User: The target is a PqqD family peptide modification chaperone from an Actinomycetes bacterium.

Target sequence: MVIWSRAGNVLWRSVPGYLVLATDGGTPSEVFGSGSEVWELLQHPVETEALVTALAEAYSTTVELVRPAVERLLEQLLAGGYVEQTG

Starting minibinder: QKLSDEELQEKFYQFFKYVWEGDTENARKIAKELEKEAEEDPDFKKKFERIMKFFRKILLKYVKSNDEEKVLKKAAKVIKKVFKGEEEISVN

All structures and outcomes here are computed, and none is confirmed by experiment. What does the binder swap S65F do?

Reply: Predicted affinity is about the same. This loop residue hydrogen-bonds to target R13 through its backbone, which phenylalanine does as well as serine. The starting design remains the incumbent.

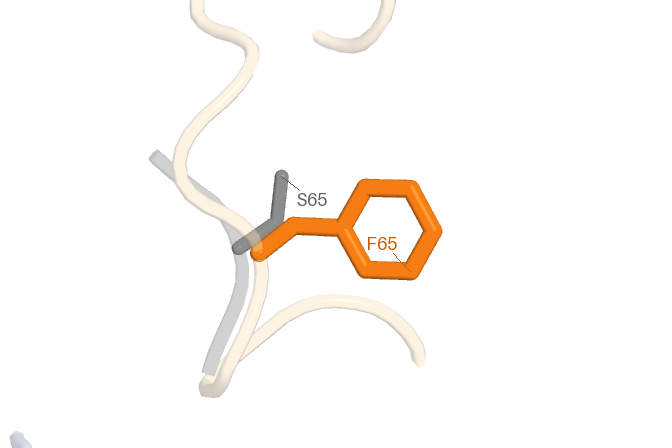
S65F is shown with the old side chain gray and the new one orange; target residues, blue in other close-ups, are too distant to appear. Dashes in these pictures mark polar contacts in a single prediction; the text counts only contacts that most of the models share.

User: What about F15I with L60M?

Reply: The pair is predicted to weaken binding. In helix 1, F15 rests against target V15 and P16, while isoleucine makes no steady contact. In helix 3, M60 keeps leucine's contact with target E30 but trades V20 for P28. Either hydrophobic loss could be responsible.

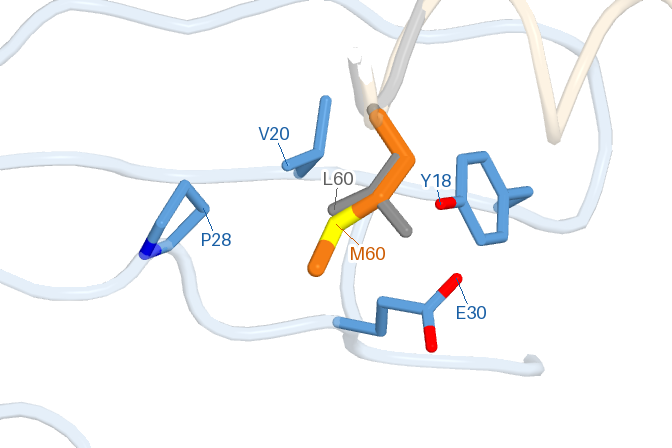
L60M is shown with target Y18, V20, P28 and E30.

User: And R56V, in helix 3?

Reply: Predicted binding hardly changes. Valine still touches target Y18 but lacks arginine's backbone hydrogen bond to it, so that bond seems dispensable. The incumbent stays.

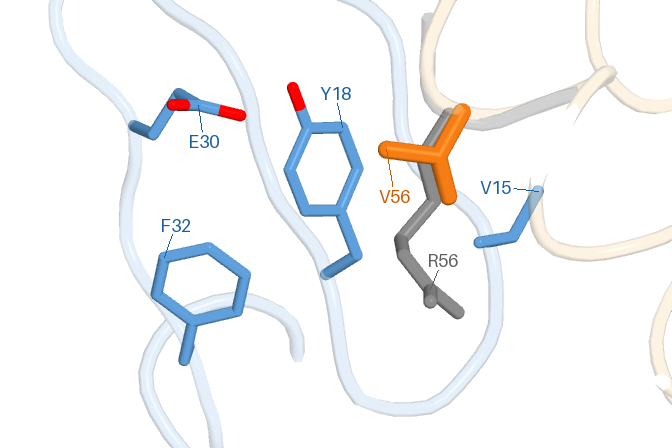
R56V is shown with target V15, Y18, E30 and F32.

User: How do T24M and R28K fare in helix 2?

Reply: Together they are predicted to strengthen binding, and this design becomes the incumbent. T24 only grazes target E40, whereas the longer methionine reaches W12 and S14 on a target strand. K28 preserves arginine's salt bridge to E40. Methionine's extra packing is a plausible cause, but neither swap is tested alone.

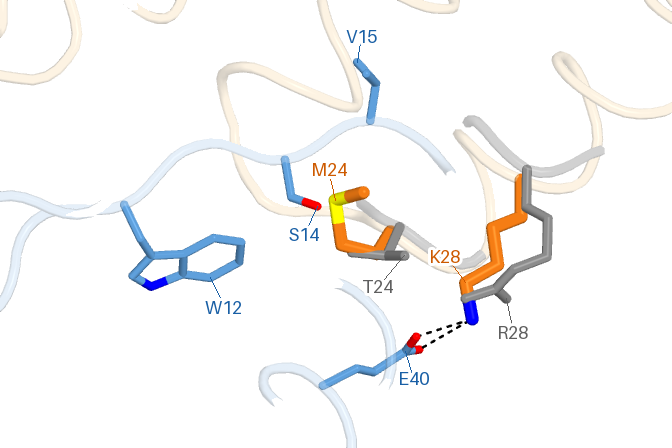
T24M and R28K are shown with target W12, S14, V15 and E40.

User: What happens with K64I, in the loop?

Reply: Predicted affinity is lower. Lysine lies along target L11 and A22 and hydrogen-bonds to the backbone of G26. Isoleucine keeps only L11, and binder V63 loses its own contact there. The position appears to benefit from a long chain with a polar tip.

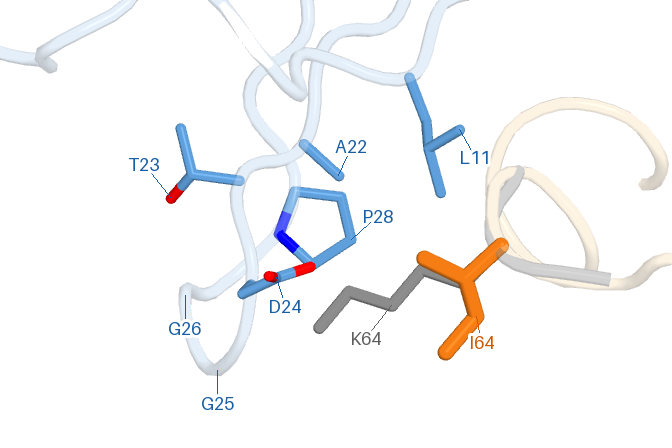
K64I is shown with target L11, A22, G26 and neighboring residues.

User: What does L59F do in helix 3?

Reply: It is predicted to impair binding severely. Leucine touches target R13, and phenylalanine touches both R13 and V15. The added contact doesn't explain the drop, though a rigid ring may fit poorly against this strand.

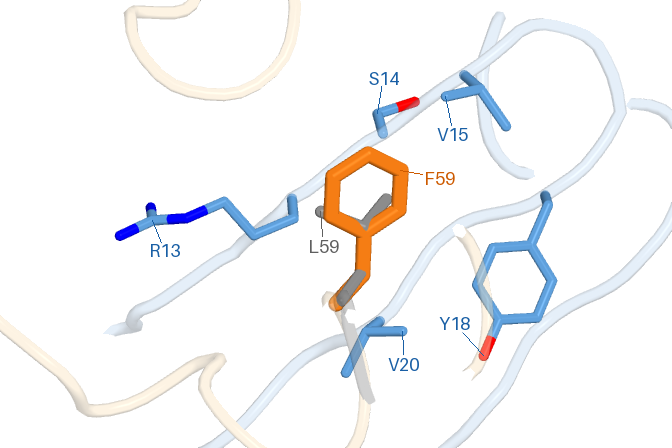
L59F is shown with target R13, S14, V15, Y18 and V20.

User: And F15N?

Reply: Predicted affinity falls sharply. The small, polar asparagine gives up the ring's contacts with target V15 and P16, and binder M24 shifts from target S14 to E40. Covering that nonpolar patch seems important, consistent with the earlier design containing F15I.

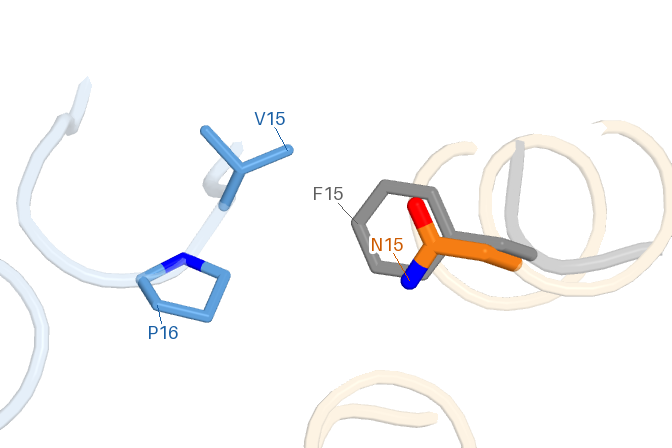
F15N is shown with target V15 and P16.

User: How about V19S, in helix 1?

Reply: This swap is predicted to improve binding and joins M24 and K28 in the incumbent. Serine touches target V15 just as valine does, but other contacts shift. Binder K28 gains target P16, L59 gains V15, and M24 trades W12 for E40, while binder V63 loses L11. A smaller side chain may let the surrounding helices settle more snugly.

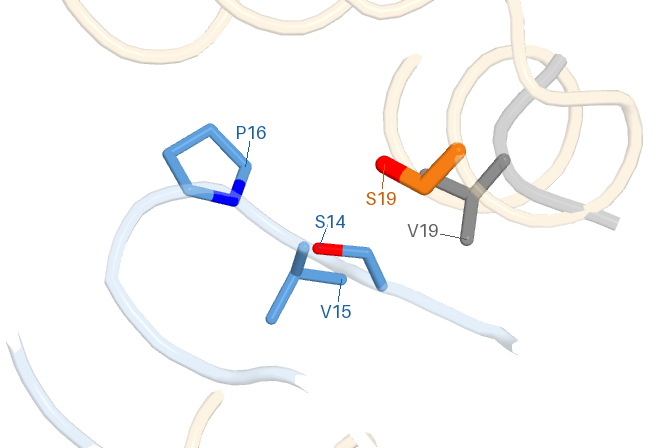
V19S is shown with target S14, V15 and P16.

User: What comes of V63I, in the loop?

Reply: Predicted affinity is essentially unchanged, so V63 stays. Valine touches target W12, V20 and P28, and isoleucine drops W12 while adding L11, R13, L21 and A22. Meanwhile, binder S19, K28 and K64 lose target V15, P16 and A22, respectively, which may offset those additions.

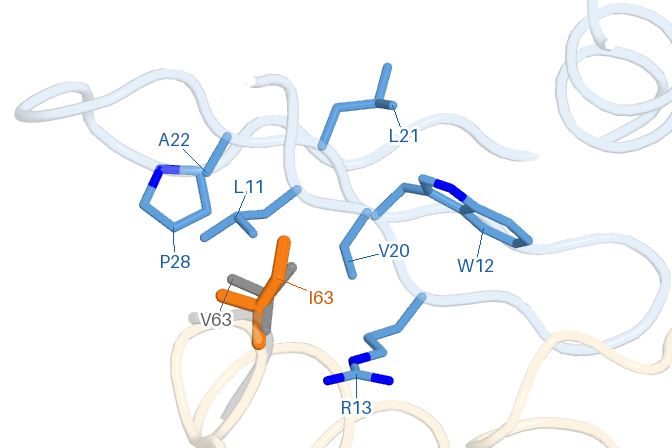
V63I is shown with target L11, W12, R13, V20, L21, A22 and P28.

User: What about S19L?

Reply: It is predicted to weaken binding greatly. Leucine still meets target V15, but binder M24 loses target S14, K28 loses P16 and L59 loses Y18. This suggests a tight space, where extra bulk pushes neighbors off the target.

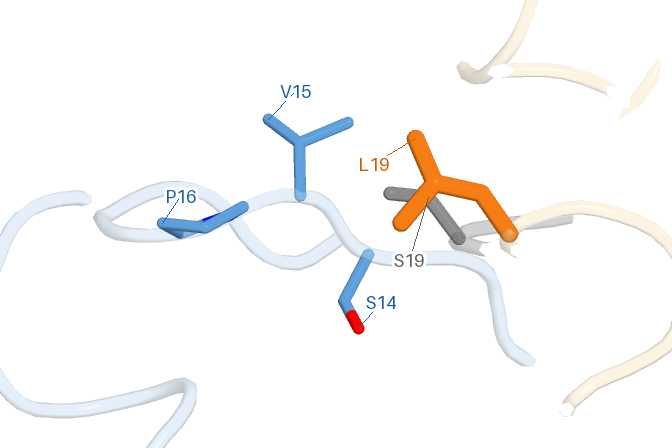
S19L is shown with target S14, V15 and P16.

User: And L60Y?

Reply: The swap is neutral for predicted binding. Tyrosine keeps leucine's contacts with target V20 and E30 and adds P28. There seems to be room for a ring here, but the incumbent keeps L60.

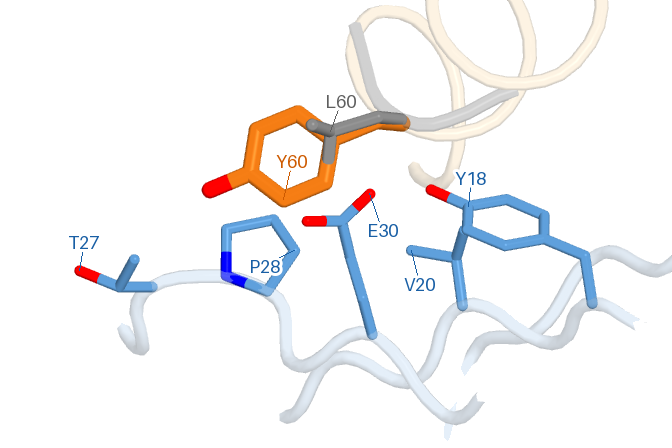
L60Y is shown with target Y18, V20, T27, P28 and E30.

User: What does L59F do now that S19 is present?

Reply: It is again predicted to impair binding, though less drastically. Leucine now spans target R13, S14, V15 and Y18, and phenylalanine keeps all but Y18. Both backgrounds suggest that leucine's shape suits this site better.

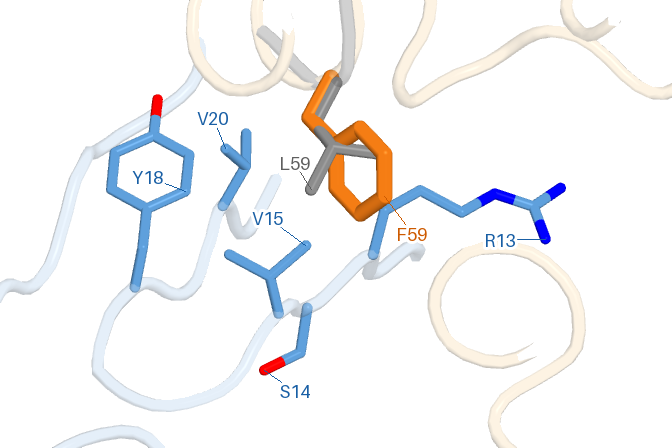
L59F is shown with target R13, S14, V15, Y18 and V20.

User: How does K84E fare in helix 4?

Reply: Predicted affinity stays roughly level, and the swap is not kept. Neither residue makes steady contact with the target, which probably explains why reversing the charge matters little. Binder K28 loses target P16 without evident cost.

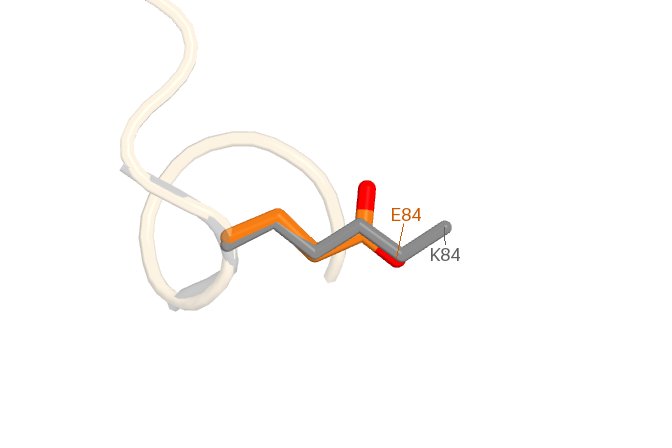
K84E is shown with no target residue near enough to draw.

User: What about F15Y with K28E?

Reply: This design has lower predicted affinity. Tyrosine retains the contacts with target V15 and P16. Glutamate still touches P16 but forfeits lysine's salt bridges to target E37 and E40, bringing negative charge toward an acidic helix. Binder M24 also loses target S14, and M52 loses V15. The charge reversal is the likelier cause, although tyrosine could contribute.

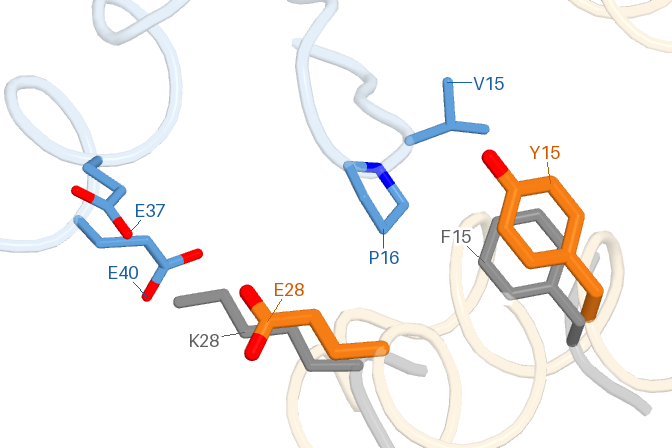
F15Y and K28E are shown with target V15, P16, E37 and E40.

User: And S19A with E39K?

Reply: Predicted binding is much the same, so the incumbent stands. Alanine touches target V15 as serine does, and binder position 39, in helix 2, has no steady contact either way. Unless the swaps cancel, small size matters more at position 19 than a hydroxyl.

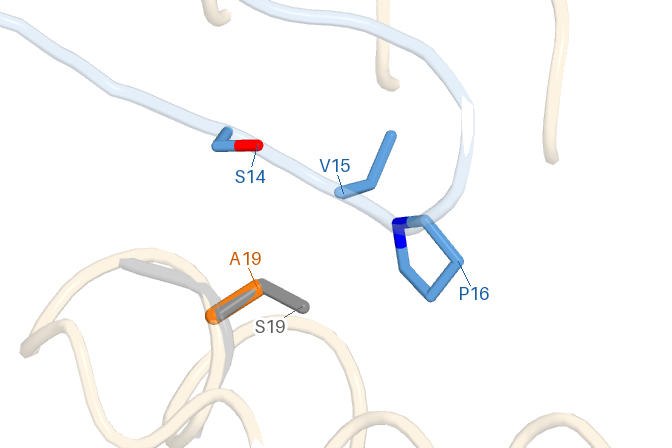
S19A is shown with target S14, V15 and P16.

User: What happens with L59Y and V63F?

Reply: They are predicted to weaken binding drastically. Y59 adds target V20 and a hydrogen bond to the S14 backbone. F63 adds target L11, R13, L21 and A22, plus a backbone hydrogen bond to R13. However, binder M52 loses target V15, L60 loses V20 and K64 loses A22, so the rings may crowd out their neighbors. Trouble from Y59 would fit the L59F results, but the swaps aren't separated.

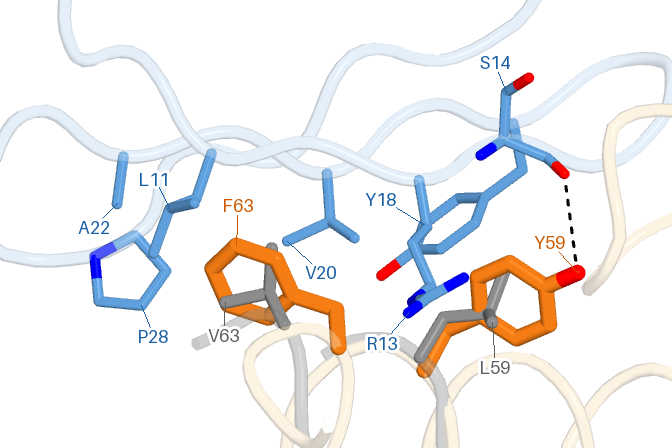
L59Y and V63F are shown with target L11, R13, S14, Y18, V20, A22 and P28.

User: Which design is best overall?

Reply: The incumbent carrying V19S, T24M and R28K. Its predicted affinity is far higher than the starting design's, and its interface is modelled with confidence.

Final sequence: QKLSDEELQEKFYQFFKYSWEGDMENAKKIAKELEKEAEEDPDFKKKFERIMKFFRKILLKYVKSNDEEKVLKKAAKVIKKVFKGEEEISVN

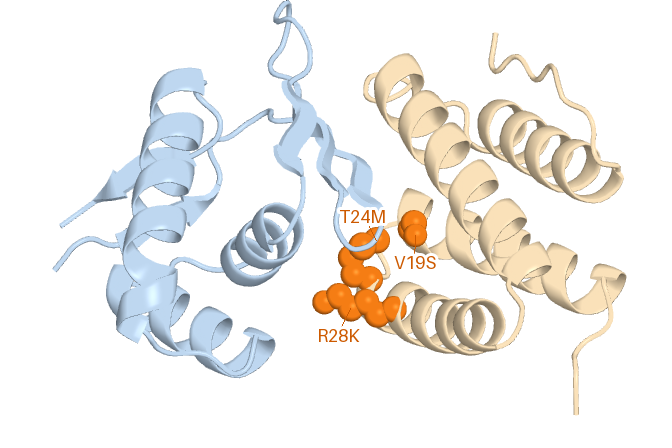
The final complex is shown with the target pale blue, the binder pale orange and the changed side chains as orange spheres.

User: What does this target want from a binder?

Reply: The predictions favor close, uncrowded packing along the target's L11 to P16 stretch and the neighboring strand around V20. On the binder, that means phenylalanine at 15 over target V15 and P16, a small serine or probably alanine at 19, and leucine at 59 against the strands. Methionine at 24 and lysine at 28 are favored as a pair, with the positive charge facing target E37 and E40. Lysine at 64 supplies the reach to target G26.

Binder W20 and M52 also contact the target but are never varied. Positions 56, 60, 63 and 65 tolerate certain swaps without a predicted gain.

The predictions argue against a small polar residue at 15, bulk at 19, an aromatic ring at 59, isoleucine at 64 and probably negative charge at 28. Here, a larger side chain that touches more of the target does not reliably raise predicted affinity.